Student: The target is a pyridoxamine 5'-phosphate oxidase family protein from Gemmatimonadota, and the binder is a nanobody.
Target sequence: MHDESHRDGIEKVAELVKDIRTAMLVTQDEQGNLHSRPMGTSEAPFDGSIWFFTPADSSKVTEIAQHPRVNVAYASPSSESYLSLSGTAEVIDDRAKIRELWSPILKAWFDSAEDPNIRLIRVDVDEAEYWDTPGGKVASLIGLVKGMVIGKGADQNNDHGTVRI
Starting nanobody sequence: QVQLQESGGGLVQAGGSLRLSCAASGTIFSTDAFGWYRQAPGKEREFVATINWGGKAHYADSVKGRFTISRDNAKNTVYLQMNSLKPEDTAVYYCAVATLEALWPQYWGQGTQVTVSS

This is the structural model for those sequences.
Amino acid sequence: MHDESHRDGIEKVAELVKDIRTAMLVTQDEQGNLHSRPMGTSEAPFDGSIWFFTPADSSKVTEIAQHPRVNVAYASPSSESYLSLSGTAEVIDDRAKIRELWSPILKAWFDSAEDPNIRLIRVDVDEAEYWDTPGGKVASLIGLVKGMVIGKGADQNNDHGTVRI
Amino acid sequence: QVQLQESGGGLVQAGGSLRLSCAASGTIFSTDAFGWYRQAPGKEREFVATINWGGKAHYADSVKGRFTISRDNAKNTVYLQMNSLKPEDTAVYYCAVATLEALWPQYWGQGTQVTVSS
Repeated sequence: MHDESHRDGIEKVAELVKDIRTAMLVTQDEQGNLHSRPMGTSEAPFDGSIWFFTPADSSKVTEIAQHPRVNVAYASPSSESYLSLSGTAEVIDDRAKIRELWSPILKAWFDSAEDPNIRLIRVDVDEAEYWDTPGGKVASLIGLVKGMVIGKGADQNNDHGTVRI
Repeated sequence: QVQLQESGGGLVQAGGSLRLSCAASGTIFSTDAFGWYRQAPGKEREFVATINWGGKAHYADSVKGRFTISRDNAKNTVYLQMNSLKPEDTAVYYCAVATLEALWPQYWGQGTQVTVSS
């Protein structure tokens, strides 16, 4: 269920994702070690899920199948904006969705959206935490997000918040 | 870390040609691909061409037959030969490197202006 504060927080996350070119996807291997790697940033508006392409034989596919809790982190030092998305990942073979999200750069590795070696990772985000400085120049702001509205004094110098989705 | 520097942009009459170059510094892996994108004023950045390590190229329909992407792996340099230029090709052209792990452009150049006058 969404209310006004949830929608405001989701819109904030969508704005931050739009401006950040690189995301780090964090997964867990069989031994419990965390691994992260850069993943492409979609220009599609954030609606509660983050989508990535992956080759079917990638180690992250196996890791997600065994340990679906993941984190997706965005960082833009130039705008002093940072985002942590926690959620549940699923590896998906949905040809309609692959065609919808298809990017021509993928032709470097795949002949078409029909290539059986293409998979999607869908991360269903259930918590988003962000740090942002409005205008990118001055920090002394409080980001308010449902579930993490900490007293003003604790985060007075940074725009910081958490969104449960 | 990869840095990209484009060159070769400029002003050209319609029907003319230009050759863009993009020199990469840093490590380029054989699983990486180069791409060219462009952005006209007031428009979204759009794909132009990509080339993988083996030289396999793919083009946007709007430039197919007129533009040719090529690469020199020894020099970590990619080229875009643009022939039969049209005013609609006017844009800032960006070089990009996409990695296999990300399957998306991860590194971008600063861009070079191409202006095609009628």
Structures and binding outcomes alike are computed here, not measured, and numbering runs sequentially along each chain. The reference is the best design so far, at first the starting one. Does p.Ala33Gly, in CDR1, do anything to binding at all?

Tutor: Yes, it is predicted to weaken it. In the reference, the binder's Ala33 packs against the target's Trp109. The variant's modelled placement is too uncertain to read new contacts from. Glycine has no side chain, so the likely cost is that small nonpolar contact with the tryptophan. The reference stays as it is.

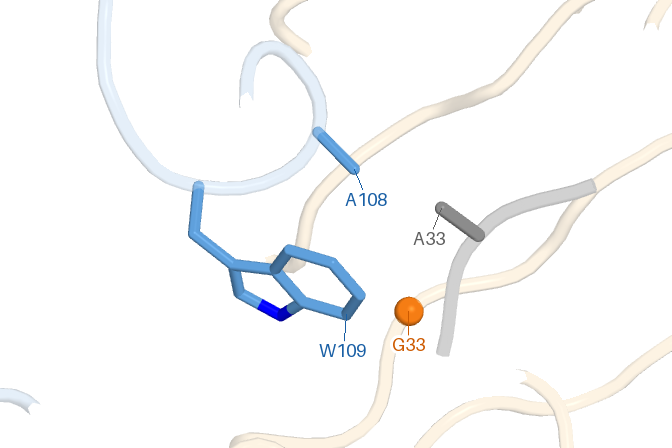
Close-up of p.Ala33Gly, with the old side chain gray, the new one orange, and the target's Ala108 and Trp109 blue. Only one of the repeated predictions is pictured each time, with dashes for its possible hydrogen bonds; the text goes by what most predictions agree on, which may be fewer bonds.

Student: The next candidate pairs p.Ala98Ile with p.Tyr107Val, both in CDR3. Could you give me your best estimate of whether the pair strengthens, weakens or preserves binding to the target?

Tutor: Weakens, by this estimate, and by a wide margin. Ala98 packs on the target's Ile105 and Trp109, while Tyr107 has no lasting contact with the target. Neither new side chain can be placed reliably. A bulkier residue at 98 may crowd a close-fitting spot, but the edits came together, so the blame can't be assigned. Neither is kept.

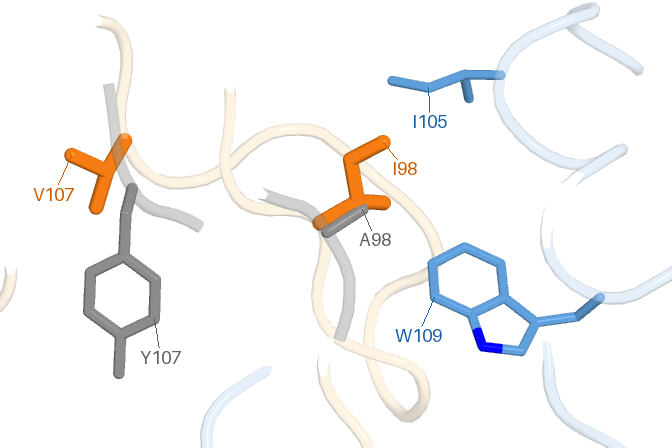
Close-up of p.Ala98Ile with p.Tyr107Val, showing the target's Ile105 and Trp109.

Student: For my report I need a short answer, if you would be so kind: what is the expected effect of p.Leu100Val, in CDR3, on binding?

Tutor: Expected to diminish binding, and strongly. Leu100 packs on the target's Trp109, and the model can't settle where Val100 goes. Valine is also nonpolar but shorter, so reduced reach towards the tryptophan is a plausible cause. The reference keeps Leu100.

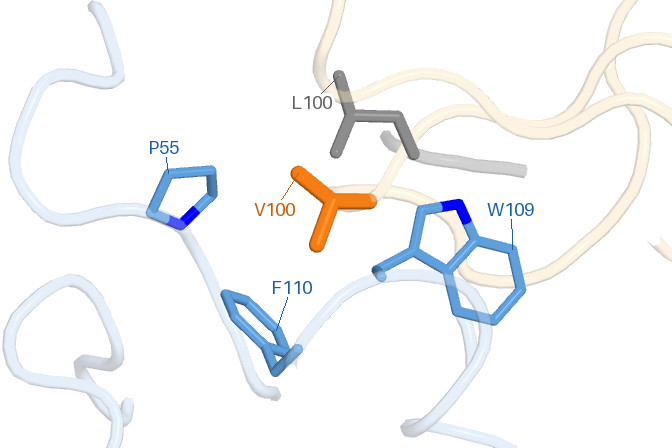
Close-up of p.Leu100Val, showing the target's Pro55, Trp109 and Phe110.

Student: Relative to the reference, would p.Leu103Val, also in CDR3, be expected to raise or lower binding to the target?

Tutor: Lower it, most likely, and by a lot. Leu103 is surrounded by target residues: it packs on Phe53, Thr54, Leu106, Trp109 and Phe110. The valine variant has no dependable placement, so its own contacts are unknown. The smaller side chain probably fills this largely nonpolar site less well. Leu103 stays.

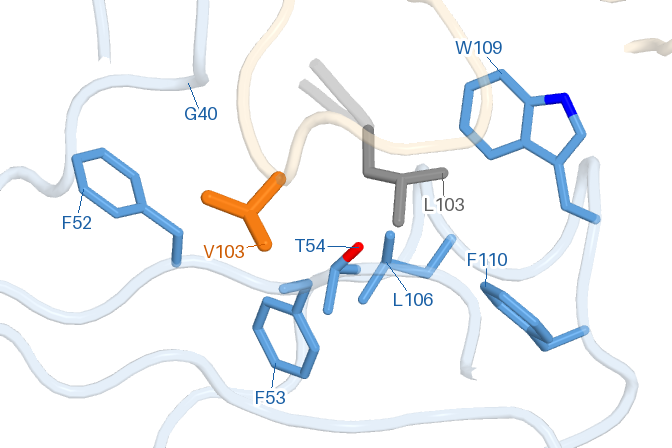
Close-up of p.Leu103Val, the variant laid onto the earlier design's pose, with the target's Gly40, Phe52, Phe53, Thr54, Leu106, Trp109 and Phe110.

Student: Now CDR2. Does p.His58Tyr strengthen how the binder holds onto the target?

Tutor: Yes, it is predicted to strengthen binding. His58 packs on the target's Lys107, and so does Tyr58, but the whole pose shifts. The binder's Glu101 gains a hydrogen bond from its backbone to the target's Lys60. Less helpfully, the binder's Glu44 comes near the target's Asp19, which carries the same charge. Tyrosine's larger aromatic side chain may cover the lysine better, though the contacts alone don't prove it. Tyr58 joins the reference.

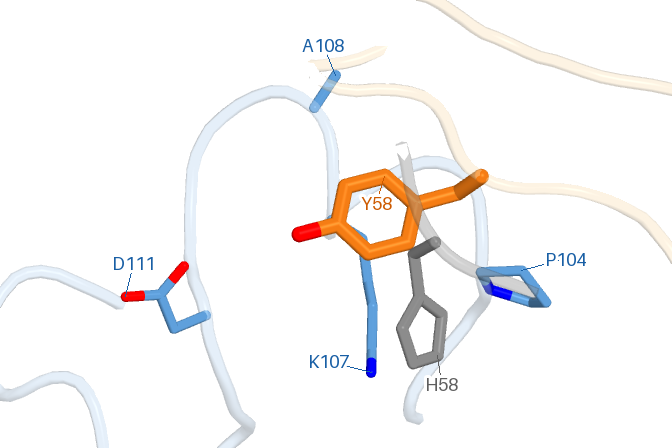
Close-up of p.His58Tyr, showing the target's Pro104, Lys107, Ala108 and Asp111.

Student: Staying in CDR2, does p.Thr50Ser do anything to binding at all?

Tutor: Yes, the prediction is that it weakens it. Thr50 makes only a light contact with the target's Ala108, and Ser50 has no lasting contact. Serine lacks threonine's methyl group, which may be what is missed. Tyr58 does gain a hydrogen bond to the backbone of the target's Lys107, but that doesn't rescue the candidate. Thr50 stays.

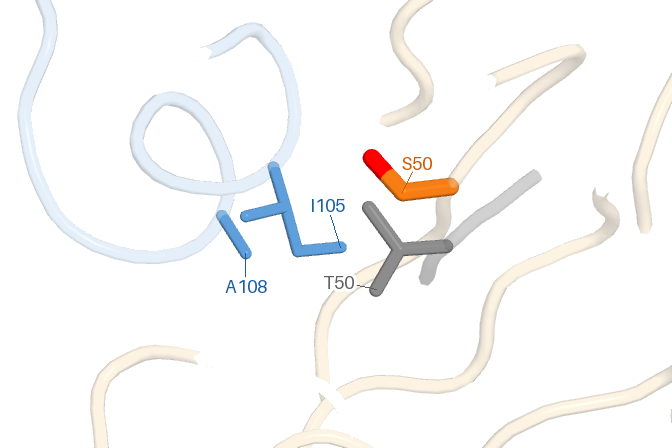
Close-up of p.Thr50Ser, showing the target's Ile105 and Ala108.

Student: Could you give me your best estimate of whether p.Gln106Ile, near the end of CDR3, strengthens, weakens or preserves binding to the target?

Tutor: Strengthens, by this estimate, and by a large step. Gln106 packs on the target's Pro38, and Ile106 packs on the same residue. What changes is the chemistry: a polar side chain gives way to a nonpolar one, which probably suits a proline surface better. Ile106 joins Tyr58 in the reference.

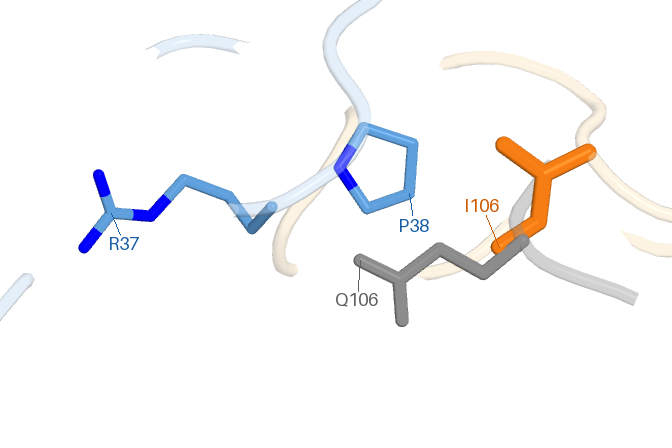
Close-up of p.Gln106Ile, showing the target's Arg37 and Pro38.

Student: For the report again, a short answer please: what is the expected effect of p.Thr99Ile, in CDR3, on binding?

Tutor: Expected to diminish binding, and heavily. Thr99 only grazes the target's Trp109, whereas Ile99 packs on the target's Pro38. Elsewhere, the binder's Thr50 loses its packing on the target's Ile105. One contact gained and one lost don't explain so large a drop, so the cause stays open. Thr99 remains in the reference.

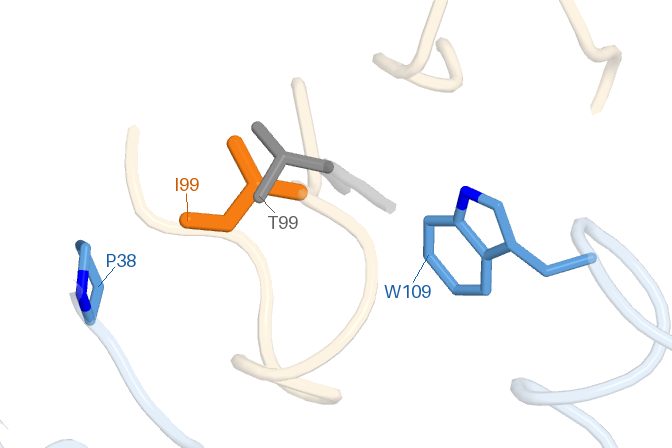
Close-up of p.Thr99Ile, showing the target's Pro38 and Trp109.

Student: Relative to the reference, would p.Tyr58His combined with p.Thr99Ile be expected to raise or lower binding to the target?

Tutor: Lower it, most likely, again by a lot. Tyr58 packs on the target's Lys107; His58 turns instead to the target's Asp111, packing on it and hydrogen-bonding with it. Ile99 makes just slight contact with the target's Pro38 and Trp109, and the binder's Trp104 no longer packs on the target's Arg21. Since p.Thr99Ile alone already carries a large predicted loss, what His58 adds can't be separated out. Neither edit is kept.

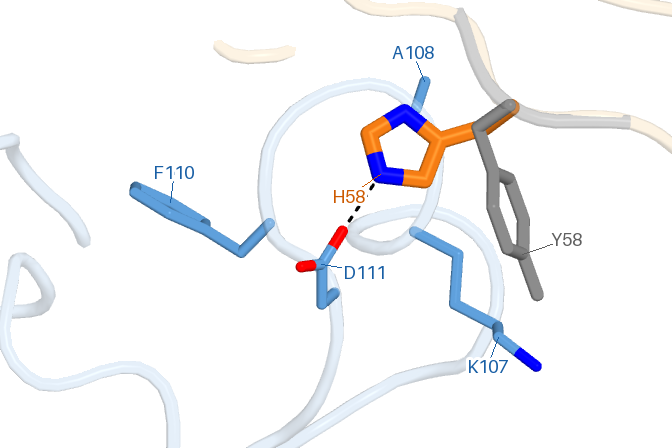
Close-up of p.Tyr58His from this candidate, the old binder laid onto the new pose, with the target's Lys107, Ala108, Phe110 and Asp111.

Student: The reference has changed since p.Leu100Val was first tried. Does that edit strengthen how the binder holds onto the target now?

Tutor: No, binding is predicted to get much weaker. Leu100 now packs on the target's Pro55 as well as Trp109, and Val100 once more has no reliable placement. The earlier inference still fits: valine is probably too short to cover this surface. Leu100 stays for now.

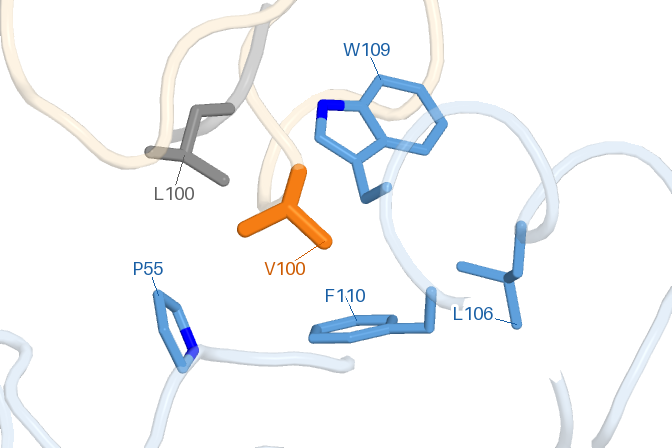
Close-up of p.Leu100Val in the updated reference, showing the target's Pro55, Leu106, Trp109 and Phe110.

Student: What about a long, charged side chain there: does p.Leu100Arg do anything to binding at all?

Tutor: Not really; it is predicted to be neutral. Arg100 keeps the packing on the target's Pro55 and Trp109 and adds a salt bridge with the target's Asp57. The binder's Glu101 also gains a hydrogen bond to the target's Ser58. Arginine's long chain can plausibly replace leucine's packing, yet the extra polar contacts bring no predicted gain. The edit is not carried forward.

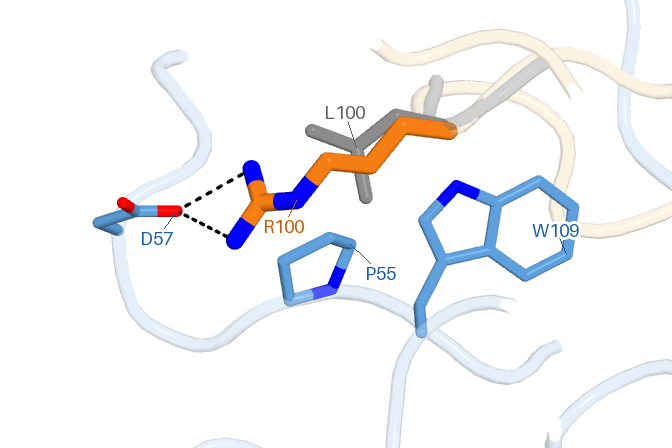
Close-up of p.Leu100Arg, showing the target's Pro55, Asp57 and Trp109.

Student: Back to position 103. Could you give me your best estimate of whether p.Leu103Trp strengthens, weakens or preserves binding to the target?

Tutor: Weakens, by this estimate, and severely. Leu103 packs on the target's Phe53, Thr54, Pro55, Leu106, Trp109 and Phe110. Trp103 keeps Phe53 and Leu106 but otherwise moves to Gly40, Thr41, Ser103 and Ile105, and the pose shifts. Leu100 gains packing on the target's Phe110, and Glu101 gains packing on Met39 and a backbone-to-backbone hydrogen bond with Gly40. In exchange, the binder's Phe47 loses the target's Pro104 and Ile105, and Thr50 loses Ile105. Tryptophan is probably too bulky for leucine's place. Leu103 stays.

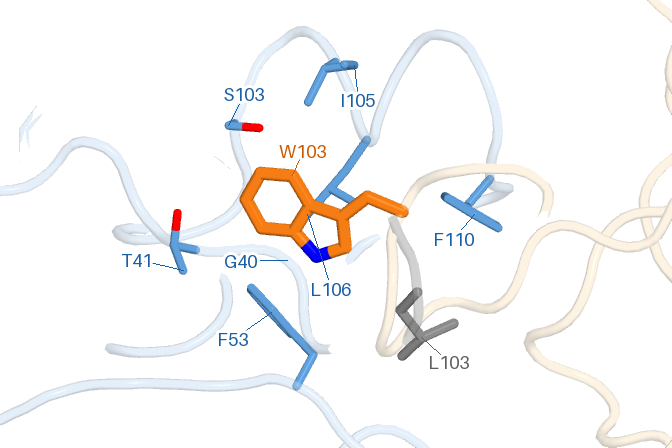
Close-up of p.Leu103Trp, showing the target's Gly40, Thr41, Phe53, Ser103, Ile105, Leu106 and Phe110.

Student: The next candidate makes p.Thr99Ile and p.Leu100Arg together. In short, for the report, what is the expected effect on binding?

Tutor: Expected to enhance binding. Ile99 lightly touches the target's Pro38 and Trp109, and Arg100 packs on Pro55 and Trp109. Around them, the binder's Glu44 forms a salt bridge with the target's Lys18, Glu101 hydrogen-bonds to Ser58, and Trp104 packs on Ser42. There are losses too: Ala33 from Trp109, Thr50 from Ile105, and Glu101's salt bridge with Arg37. Against this same reference, p.Thr99Ile alone was much worse and p.Leu100Arg alone neutral, so the predicted gain belongs to the pair. The contacts don't show why the two cooperate. Both edits join the reference.

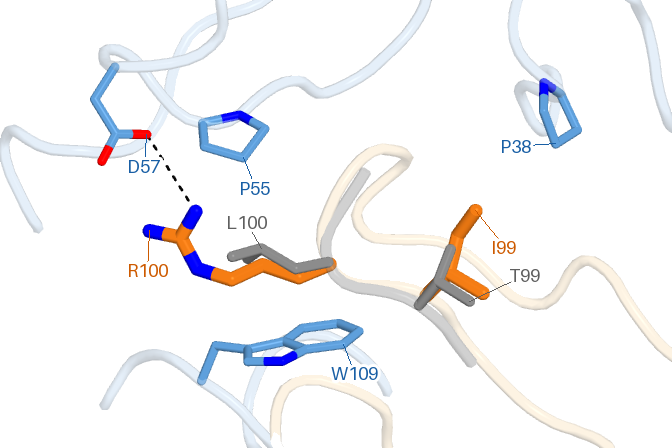
Close-up of p.Leu100Arg with p.Thr99Ile, showing the target's Pro38, Pro55, Asp57 and Trp109.

Student: With Arg100 now in place, would p.Arg100Ser be expected to raise or lower binding to the target, relative to the reference?

Tutor: Lower it, most likely. Arg100 packs on the target's Pro55 and Trp109, while Ser100 keeps only Trp109. Contacts also vanish elsewhere: Glu44's salt bridge with the target's Lys18, Tyr58's packing on Pro104 and Trp104's on Ser42. Serine is short, so it probably can't span what arginine covers. Arg100 stays.

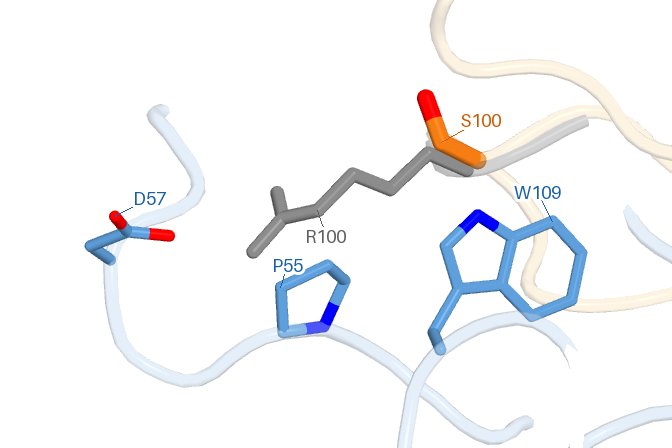
Close-up of p.Arg100Ser, showing the target's Pro55, Asp57 and Trp109.

Student: In CDR1, does p.Thr31Val strengthen how the binder holds onto the target?

Tutor: No, binding is predicted to stay roughly where it was. Thr31 hydrogen-bonds to the target's Trp109 through its backbone, and Val31 has no lasting contact. Meanwhile, the binder's Ala33 packs on Trp109, and Trp104 packs on the target's Ile105 and Leu106. That new packing may offset the lost hydrogen bond. The reference keeps Thr31.

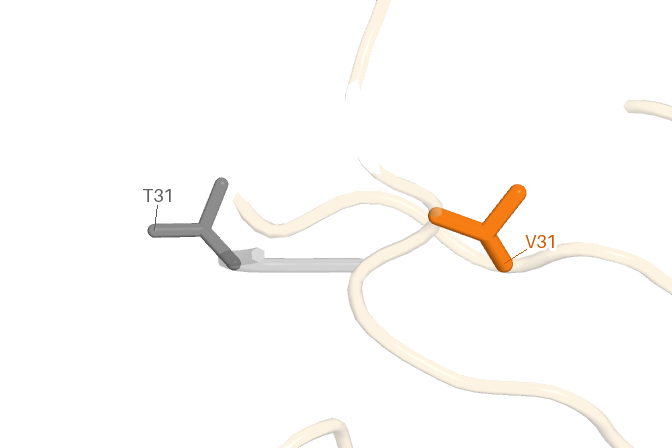
Close-up of p.Thr31Val, the old binder laid onto the new pose, with no target residue close enough to be drawn.

Student: Position 103 again: does p.Leu103Arg do anything to binding at all?

Tutor: Yes, it is predicted to weaken it greatly. Leu103's six packing partners, Phe53, Thr54, Pro55, Leu106, Trp109 and Phe110, shrink to Phe53 and Leu106, with Leu101 added. Arg103 also hydrogen-bonds to the backbone of the target's Leu101, and its own backbone bonds to Ser103. Ala33 gains the target's Trp109 and Ile99 gains Pro38, but Glu44 loses its salt bridge with Lys18, Tyr58 loses Pro104 and Arg100 loses Pro55. A positive charge is probably poorly suited to so nonpolar a site. Leu103 stays.

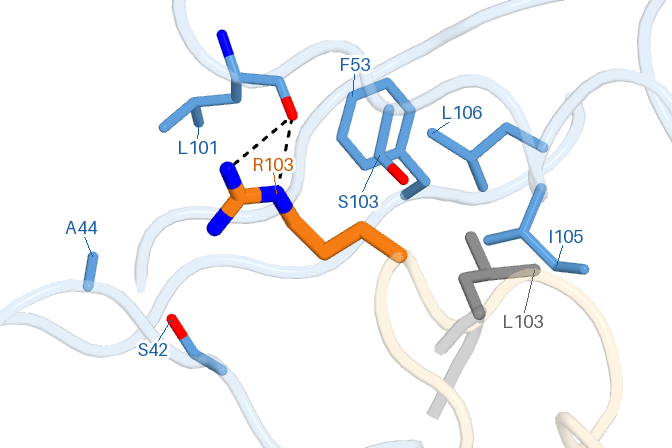
Close-up of p.Leu103Arg, the old binder laid onto the new pose, with the target's Ser42, Ala44, Phe53, Leu101, Ser103, Ile105 and Leu106.

Student: Then something much closer to leucine. Could you give me your best estimate of whether p.Leu103Ile strengthens, weakens or preserves binding to the target?

Tutor: Weakens, by this estimate, and by a large margin. Ile103 still packs on the target's Phe53, Pro55, Leu106 and Trp109 but loses Thr54 and Phe110. Glu101 gains a salt bridge with the target's Arg37, Ala102 a backbone-to-backbone hydrogen bond with Gly40, and Trp104 packing on Arg21. Glu44 loses its salt bridge with Lys18, Phe47 its packing on Ile105 and Asn52 its packing on Ala108. Isoleucine is the same size as leucine but branched differently, so shape probably matters here as well as polarity. Leu103 stays.

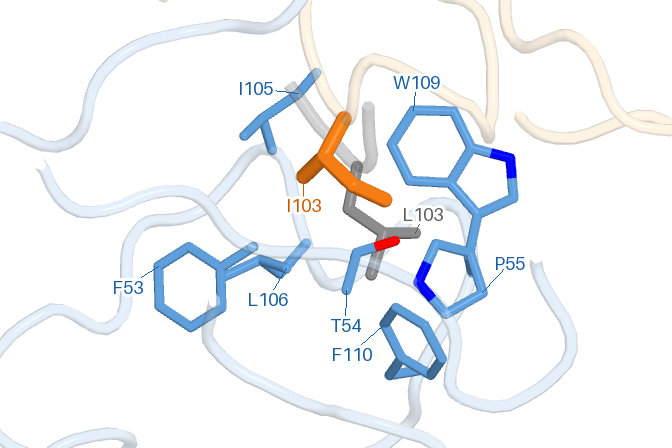
Close-up of p.Leu103Ile, showing the target's Phe53, Thr54, Pro55, Ile105, Leu106, Trp109 and Phe110.

Student: And p.Ile99Asp, in CDR3: what is its expected effect on binding for the report?

Tutor: Expected to diminish binding, by a wide margin. Ile99 lightly touches the target's Pro38 and Trp109; Asp99 keeps only a slight contact with Trp109. Ala33 gains packing on Trp109, Ala102 a backbone-to-backbone hydrogen bond with Gly40, and Trp104 packing on Ile105. Against that, Glu44 loses its salt bridge with the target's Lys18, and Trp104 loses Ser42 and Phe53. A negative charge is probably a poor match for the proline and tryptophan here. Ile99 stays.

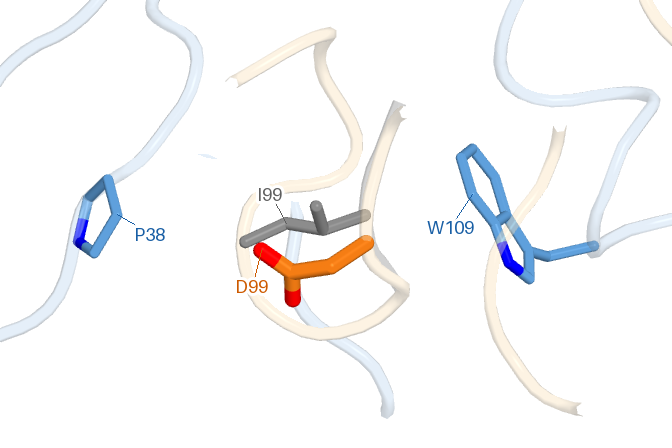
Close-up of p.Ile99Asp, showing the target's Pro38 and Trp109.

Student: Which design is the overall best, then?

Tutor: The one carrying p.His58Tyr, p.Thr99Ile, p.Leu100Arg and p.Gln106Ile, predicted to bind far better than the start.
Final nanobody sequence: QVQLQESGGGLVQAGGSLRLSCAASGTIFSTDAFGWYRQAPGKEREFVATINWGGKAYYADSVKGRFTISRDNAKNTVYLQMNSLKPEDTAVYYCAVAIREALWPIYWGQGTQVTVSS

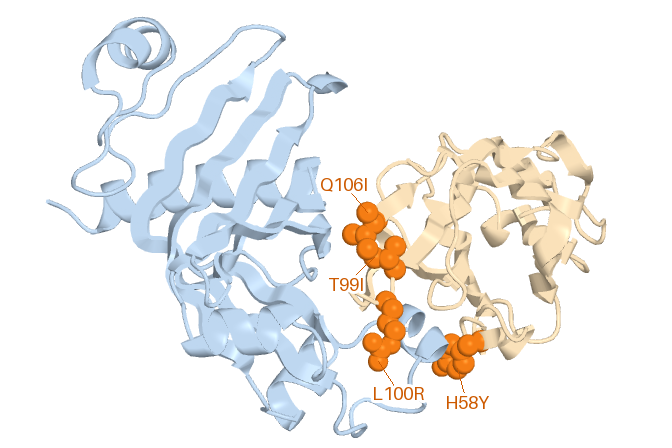
The whole final complex, with the target pale blue, the binder pale orange, and the side chains that differ from the start shown as orange spheres.

Student: What does this target want from a binder?

Tutor: Above all, the predictions favor leucine at position 103, set among the target's Phe53, Thr54, Pro55, Leu106, Trp109 and Phe110. Valine, isoleucine, tryptophan and arginine each cost a lot there, so avoid changing its size, shape or polarity.

Position 100 needs reach across the target's Pro55 and Trp109. Leucine and arginine are predicted to serve equally well when swapped alone, while valine falls short of leucine, and serine falls short of arginine. Position 99 depends on its neighbor: isoleucine is favored alongside Arg100 but not alongside Leu100, and aspartate is disfavored even with Arg100.

At position 106, the predictions favor nonpolar isoleucine over glutamine against the target's Pro38. At position 58, they favor tyrosine over histidine beside Lys107; the later return to histidine came with another edit, so it adds little evidence.

Small trims also cost: keep Ala33 rather than glycine, and Thr50 rather than serine. Position 31 tolerates valine. Leave Ala98 alone with more caution, because its enlargement was only tried together with a change at 107. Finally, the modelled salt bridges from the binder's Lys56 to the target's Asp111, and from its Glu101 to Lys60, look worth preserving, though neither residue was itself varied.